# Editing a nanobody against a HicA family toxin

The starting design was a nanobody modelled against a bacterial HicA family toxin, from a type II toxin-antitoxin system. Its CDR3 loop lay across the target's first helix and neighboring strands, CDR2 met the end of that helix, and framework residues added contacts at the side. Every structure and binding outcome described here was computed, not measured.

Target sequence: MTRLPSPTGEEIIKALSKIGFQPVSQRGSHVKLRHVDGRTTIVPIHKGESIGKGLTAKILRDVDISKEEFLLLLSQ

Starting nanobody: QVQLQESGGGSVQAGGSLTLSCAASGYTDRLTAMGWFRQAPGKENEGVAAISLILDRPTYADSVKGRFTISRDNAKDTVYLRMNSLKPEDTAIYYCASWYVDTLTSTWYVYWGQGTQVTVSS

Modelled complex:
Amino acid sequence: MTRLPSPTGEEIIKALSKIGFQPVSQRGSHVKLRHVDGRTTIVPIHKGESIGKGLTAKILRDVDISKEEFLLLLSQ
Amino acid sequence: QVQLQESGGGSVQAGGSLTLSCAASGYTDRLTAMGWFRQAPGKENEGVAAISLILDRPTYADSVKGRFTISRDNAKDTVYLRMNSLKPEDTAIYYCASWYVDTLTSTWYVYWGQGTQVTVSS
Repeated sequence: MTRLPSPTGEEIIKALSKIGFQPVSQRGSHVKLRHVDGRTTIVPIHKGESIGKGLTAKILRDVDISKEEFLLLLSQ
Repeated sequence: QVQLQESGGGSVQAGGSLTLSCAASGYTDRLTAMGWFRQAPGKENEGVAAISLILDRPTYADSVKGRFTISRDNAKDTVYLRMNSLKPEDTAIYYCASWYVDTLTSTWYVYWGQGTQVTVSS
């Protein structure tokens, strides 16, 4: 059984950057990411703090990738 | 630091083809992706195509799918954008960009070229 991970914001941004999401701006702790195909999301960064499961699921919906693909990106 | 230099821009008639290139130099080992963005007069900067340097996987804006192809050479320091079936609405300055994220320092870096003009006349 595969659980949804609890990554930090930095880990999410790194994972998404591997599939072409570009960081474009930051307002306070929130980093906006943009993909060339028009997908966007906002990821908060707080050093050492994990992103909650609800927000992680929202980010995955914003970027339209499966939990399985996301887990692979985190491990790479 | 990373420097990006575009080349290959120019003028063509609608239906024509051009190939852009972007050479990266400097500290390129940590880059995770490279891509192309464009800006037409009076419009916002928009994405065109990107390729993951980690996964070797291209992605495209809907407006260019099937007409444009992004690729890179085996040395991985140069990417190409082959543009076929060009339309007047493809007229823009095309910018190469590259980026990476450093999780140890919680920072991110984006590098831009100076841009190359593409003009498509009807």

Numbering is sequential along each chain rather than by an antibody scheme. Edited residues belong to the binder, and the residues they touch belong to the target. Each step was made on the best design so far and compared with it.

## The binder's loops around the first helix

Step 1 changed isoleucine 54 to leucine, leucine 55 to asparagine, arginine 57 to asparagine and serine 106 to proline. Ile54 had rested on Lys18, Leu55 had grazed Ile19 and Leu73, Arg57 had paired with Glu69, and Ser106 had hydrogen-bonded to Glu10. Predicted affinity fell sharply, and no reliable pose emerged. Removing a charge pair and a hydroxyl together may have been too costly.

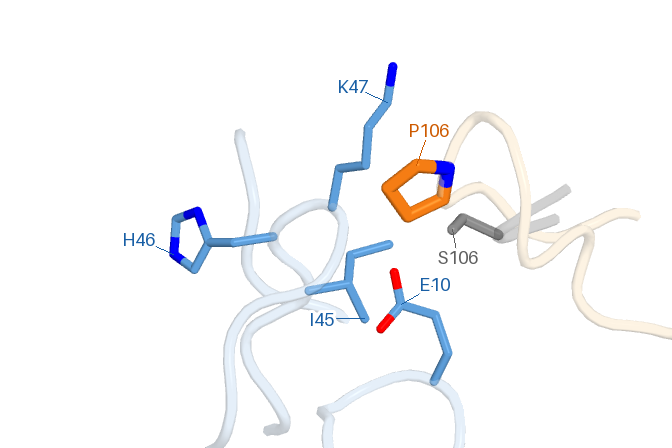
Serine 106 to proline near target Glu10 and Ile45, with the old side chain gray, the new one orange and target residues blue. In every panel, a dashed line is a polar contact in that particular model; only those that persist from model to model count as bonds in the text.

Step 2 changed threonine 32 to isoleucine, alanine 33 to arginine and threonine 103 to isoleucine. The first two had brushed Ser17, while Thr103 had lain against Glu10, Glu11 and Lys14. The variant was predicted to bind far worse and could not be placed confidently. Arginine may have been too bulky for alanine's spot.

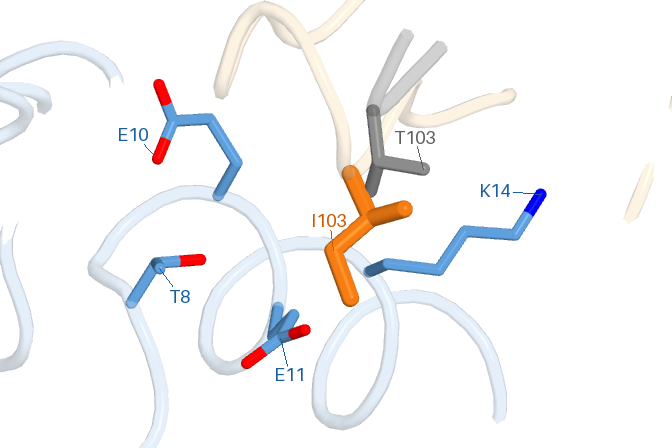
Threonine 103 to isoleucine, with target Glu10, Glu11 and Lys14.

In step 3, threonine 32, at the fringe of Ser17, went to aspartate, and isoleucine 54, against Lys18, to valine. Predicted binding improved, and both edits were carried forward. Asp32 formed a salt bridge with Lys14, hydrogen-bonded to Ser17 and touched Lys18, while Val54 kept its predecessor's contact. A negative charge beside two lysines probably helped, although binder Trp108 lost a hydrogen bond to Gln26.

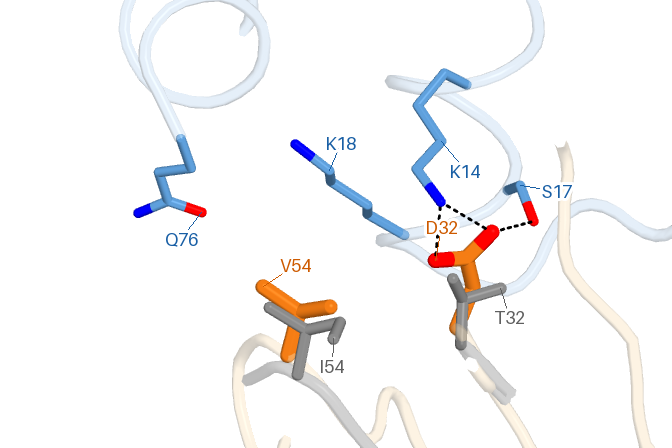
Threonine 32 to aspartate and isoleucine 54 to valine, with target Lys14, Ser17 and Lys18.

## CDR1 and its neighbors

Step 4 took aspartate 32, the partner of Lys14, to glutamate, arginine 57, the partner of Glu69, to asparagine, and tyrosine 100, which skimmed Ser17, to phenylalanine. Predicted affinity was lower. Glu32 kept the salt bridge and hydrogen bond but packed only on Lys14, and the other two made no lasting contact. A looser fit or the lost Glu69 pairing could explain the drop.

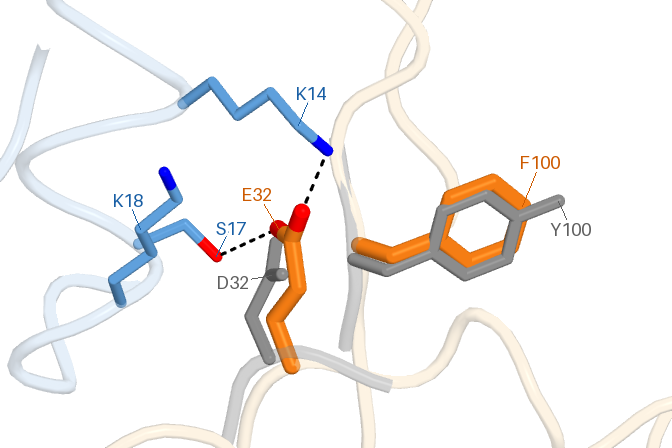
Aspartate 32 to glutamate and tyrosine 100 to phenylalanine, with target Lys14, Ser17 and Lys18.

Step 5 combined arginine 30 to tryptophan, aspartate 32 to serine, alanine 50 to valine and tyrosine 100 to valine. Beyond Asp32's helix contacts, Ala50 had met Val36, and Arg30 and Tyr100 had grazed Lys14 and Ser17, respectively. The variant underperformed in silico. The pose shifted, Ser32 touched only Lys18, and the framework lost contacts with target Arg34. The missing salt bridge was a plausible cause.

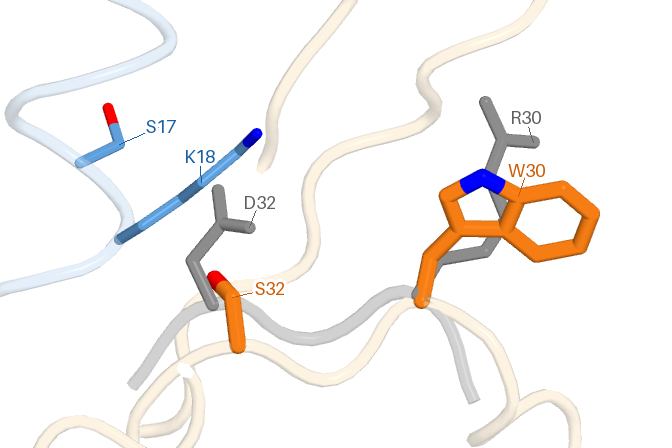
Aspartate 32 to serine and arginine 30 to tryptophan, with target Ser17 and Lys18.

Step 6 changed aspartate 32, paired with Lys14, to tyrosine and alanine 50, against Val36, to proline. Predicted binding was greatly reduced, with no dependable pose. Tyrosine removed the charge, and proline may have distorted the binder's strand.

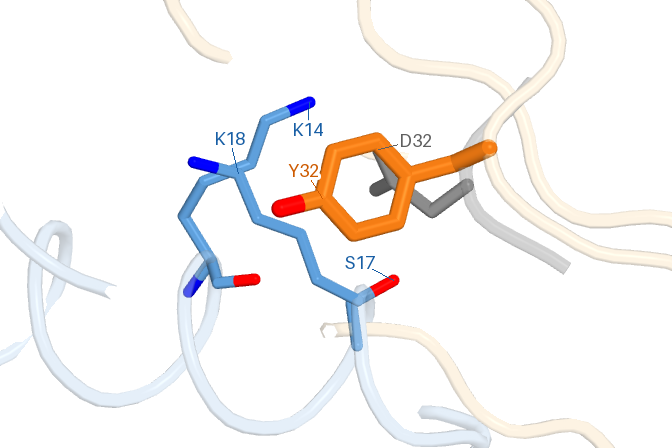
Aspartate 32 to tyrosine, with target Lys14, Ser17 and Lys18.

Step 7 tried alanine 50 to valine, opposite Val36, and threonine 103 to tyrosine, opposite Glu10 and Lys14. Predicted binding was essentially unchanged, and neither edit was kept. Val50 additionally reached Gly20, and Tyr103 touched the same partners as threonine. Both sites apparently had room for more bulk.

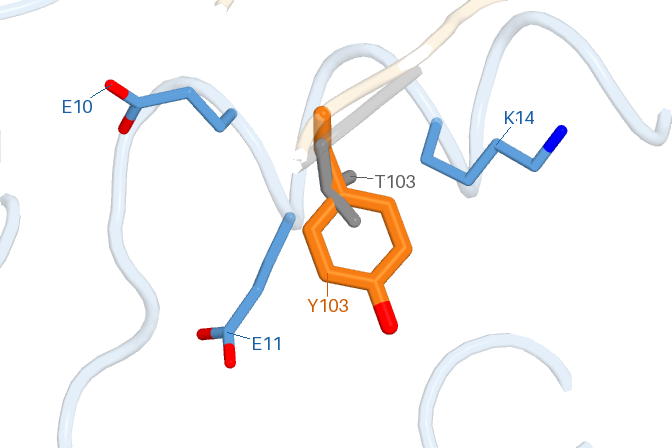
Threonine 103 to tyrosine, with target Glu10, Glu11 and Lys14.

Step 8 changed aspartate 32 to tyrosine, serine 52 to glutamine, valine 54 to glutamine and tryptophan 99 to threonine. Asp32 had gripped the helix, Ser52 had hydrogen-bonded to Lys18's backbone, Val54 had touched Lys18, and Trp99 had covered Gly20 through Pro23. Predicted affinity was much lower. In a shifted pose, the Lys14 salt bridge and Lys18 backbone bond were gone, and Thr99 met only Pro23. Threonine likely could not replace the broad indole ring.

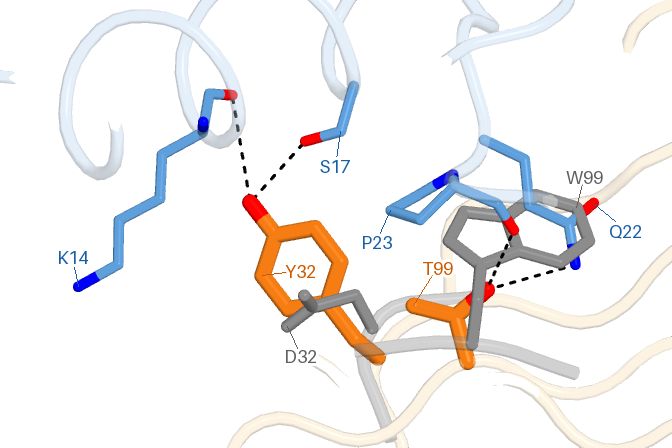
Tryptophan 99 to threonine and aspartate 32 to tyrosine, with target Lys14, Ser17, Gln22 and Pro23.

## CDR3 between helix and strands

Step 9 changed alanine 33, lightly touching Ser17 and Gly20, to histidine and valine 101, nestled against Ile13, Lys14 and Ser17, to serine. The variant badly underperformed in silico, with no trustworthy pose. Crowding at 33 or lost hydrophobic packing at 101 may have been responsible.

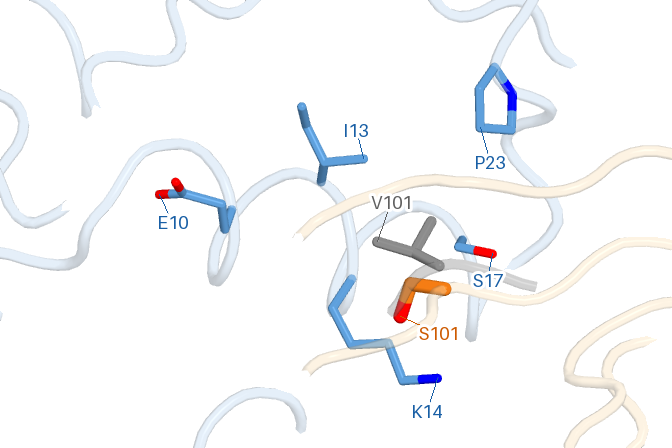
Valine 101 to serine, with target Ile13, Lys14 and Ser17.

In step 10, serine 52 went to leucine and tryptophan 108 to glutamine. Ser52 had bonded to Lys18's backbone, and Trp108 had spanned Pro23, Ser25, Gln26 and Val31. Predicted affinity dropped steeply, and the pose became uncertain. Leucine has no hydroxyl, and glutamine probably covered the strands less well.

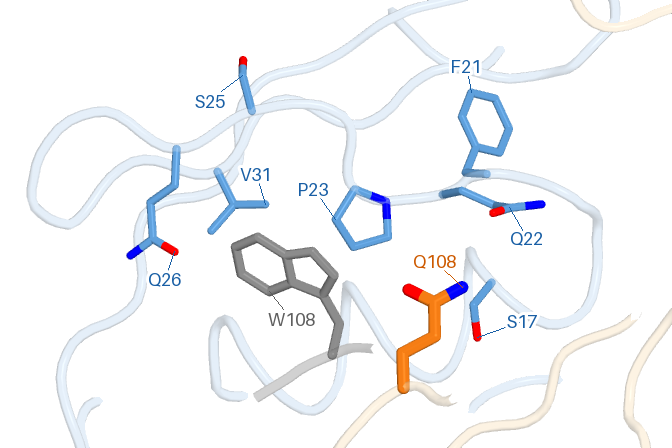
Tryptophan 108 to glutamine, with target Pro23, Ser25, Gln26 and Val31.

Step 11 changed aspartate 32 to proline, leucine 55 to valine and serine 106 to valine, at contacts with Lys14, Leu73 and Glu10, respectively. This design was predicted to bind worse. Pro32 lost Lys14, Val55 hardly reached Leu73, and Val106 touched Glu10 and Ile45 without hydrogen bonding. The added packing seemingly did not repay the lost polar bonds.

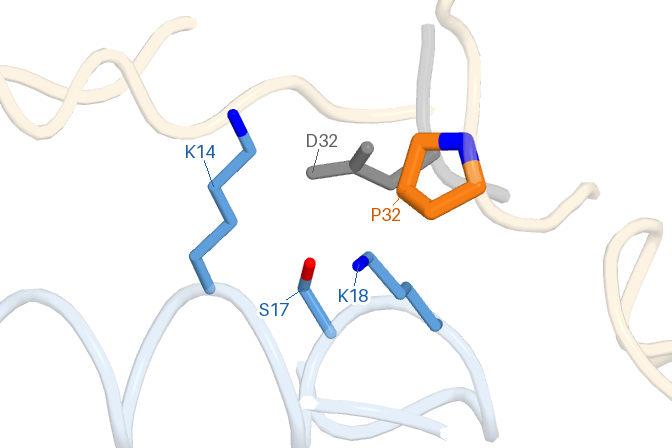
Aspartate 32 to proline, with target Lys14, Ser17 and Lys18.

Step 12 combined alanine 33 to proline, valine 54 to isoleucine, valine 101 to arginine and threonine 103 to serine. All four had touched the helix between Glu10 and Lys18, Ala33 only faintly. Predicted binding was far weaker, and no pose was convincing. Arginine may have suited neither hydrophobic Ile13 nor positively charged Lys14.

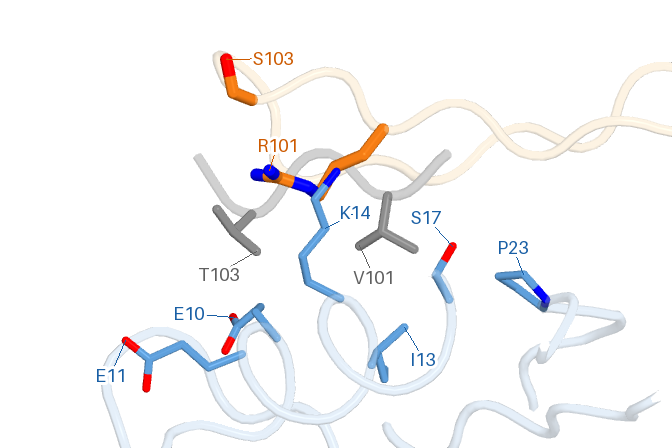
Valine 101 to arginine and threonine 103 to serine, with target Glu10, Ile13 and Lys14.

Step 13 changed tyrosine 100 to tryptophan, valine 101 to tyrosine and threonine 103 to valine. Tyr100 had skimmed Ser17, Val101 had met Ile13, Lys14 and Ser17, and Thr103 had met Glu10 and Lys14. The variant outperformed the best design so far in silico and replaced it. Tyr101 spanned Glu10, Ile13 and Lys14, keeping a backbone hydrogen bond to Lys14, while Val103 retained its partners and Trp100 stayed peripheral. The ring at 101 may have covered the helix better, though no edit was tested alone.

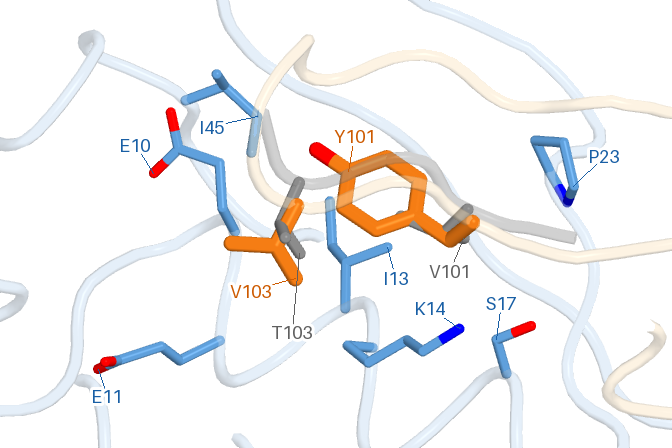
Valine 101 to tyrosine and threonine 103 to valine, with target Glu10, Ile13 and Lys14.

Step 14 changed aspartate 32 to tyrosine and tyrosine 101 to phenylalanine, both at contacts with Lys14. Predicted affinity fell a long way. Tyr32 packed without polar bonds, and Phe101 touched only Glu10. Both holds on Lys14 had weakened, so the missing hydroxyl alone could not be blamed.

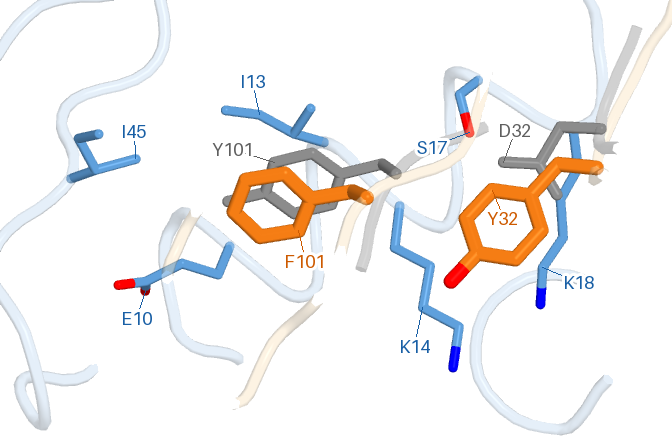
Tyrosine 101 to phenylalanine and aspartate 32 to tyrosine, with target Glu10, Ile13, Lys14 and Lys18.

Step 15 changed serine 52 to aspartate, leucine 55 to valine and tyrosine 101 to serine. Ser52 had bonded to Lys18's backbone, Leu55 now lay on Ile19 and Leu73, and Tyr101 had covered Ile13. The result was predicted to bind much worse and lacked a credible pose. Aspartate cannot ordinarily donate a hydrogen bond, and the smaller side chains probably left gaps.

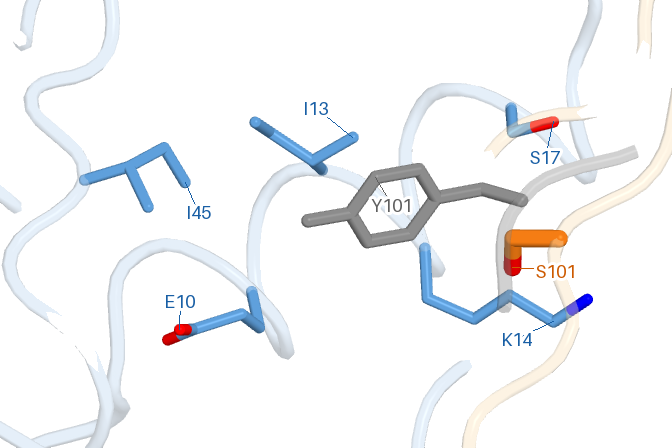
Tyrosine 101 to serine, with target Glu10, Ile13 and Lys14.

## CDR2 and the tip of CDR3

Step 16 changed leucine 55, against Ile19 and Leu73, to phenylalanine, along with three residues lacking stable contacts: threonine 105 to arginine, threonine 107 to serine and valine 110 to threonine. Predicted affinity rose, and all four edits were kept. Phe55 reached Lys18, Ile19, Leu73 and Gln76, while the others made little or no contact. The ring likely filled this partly hydrophobic patch better, although binder Trp108 also gained a hydrogen bond to Pro23's backbone.

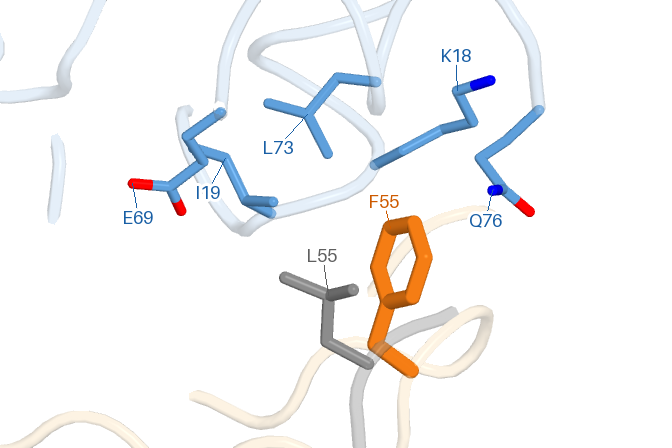
Leucine 55 to phenylalanine, with target Lys18, Ile19, Leu73 and Gln76.

Step 17 changed phenylalanine 55, on that patch, to aspartate and valine 103, on Glu10 and Lys14, to threonine. Predicted binding was reduced. Thr103 kept both contacts, but Asp55 held none, suggesting that this site favored hydrophobic bulk over charge despite the nearby Lys18.

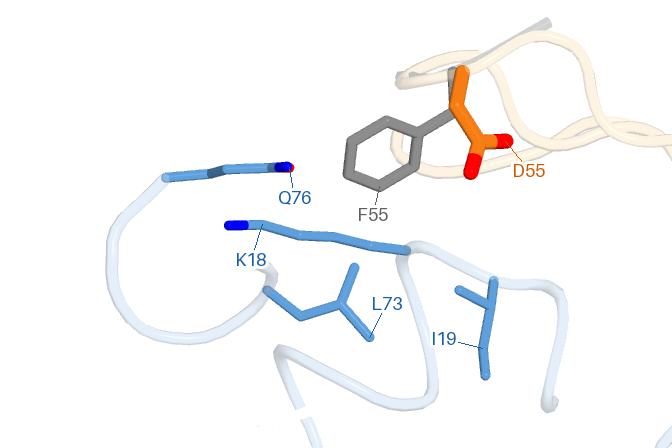
Phenylalanine 55 to aspartate, with target Lys18, Ile19, Leu73 and Gln76.

Step 18 changed serine 52 to valine and serine 106 to arginine, where hydrogen bonds had run to Lys18's backbone and to Glu10. Predicted affinity was far lower. Both bonds disappeared, and Arg106 sat close to target Lys47, where like charges probably repelled.

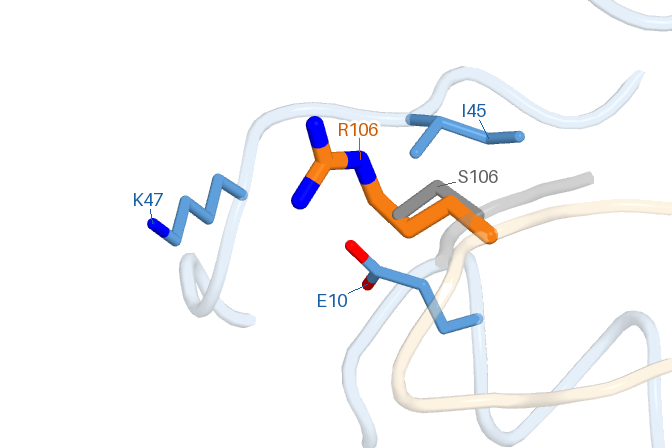
Serine 106 to arginine, with target Glu10, Ile45 and Lys47.

## What the predictions favor

The best design overall came from step 16 and also carried the edits of steps 3 and 13. Its modelled interface was confident, and it was predicted to bind far better than the start.

Final nanobody: QVQLQESGGGSVQAGGSLTLSCAASGYTDRLDAMGWFRQAPGKENEGVAAISLVFDRPTYADSVKGRFTISRDNAKDTVYLRMNSLKPEDTAIYYCASWWYDVLRSSWYTYWGQGTQVTVSS

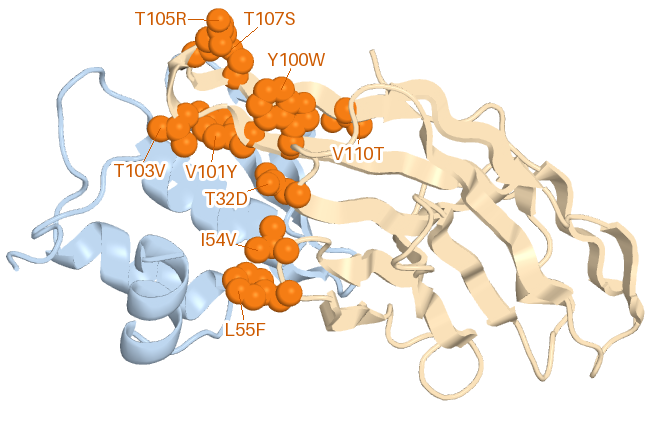
The final complex, with the target pale blue, the binder pale orange and side chains that differ from the start as orange spheres.

Because edits came in groups, each preference is an inference. The predictions favored a short acidic side chain at binder position 32, facing the target's Lys14, Ser17 and Lys18. They favored aromatic rings in the binder at 55 over Ile19 and Leu73, at 101 over Ile13, and at 99 and 108 along the strands. Small hydrogen-bonding serines suited 52 and 106, opposite Lys18's backbone and Glu10, while 103 appeared more tolerant. They argued against replacing Ala33, shrinking the tryptophans, putting small polar or charged residues on the hydrophobic patches, and bringing positive charge near the target's Lys47.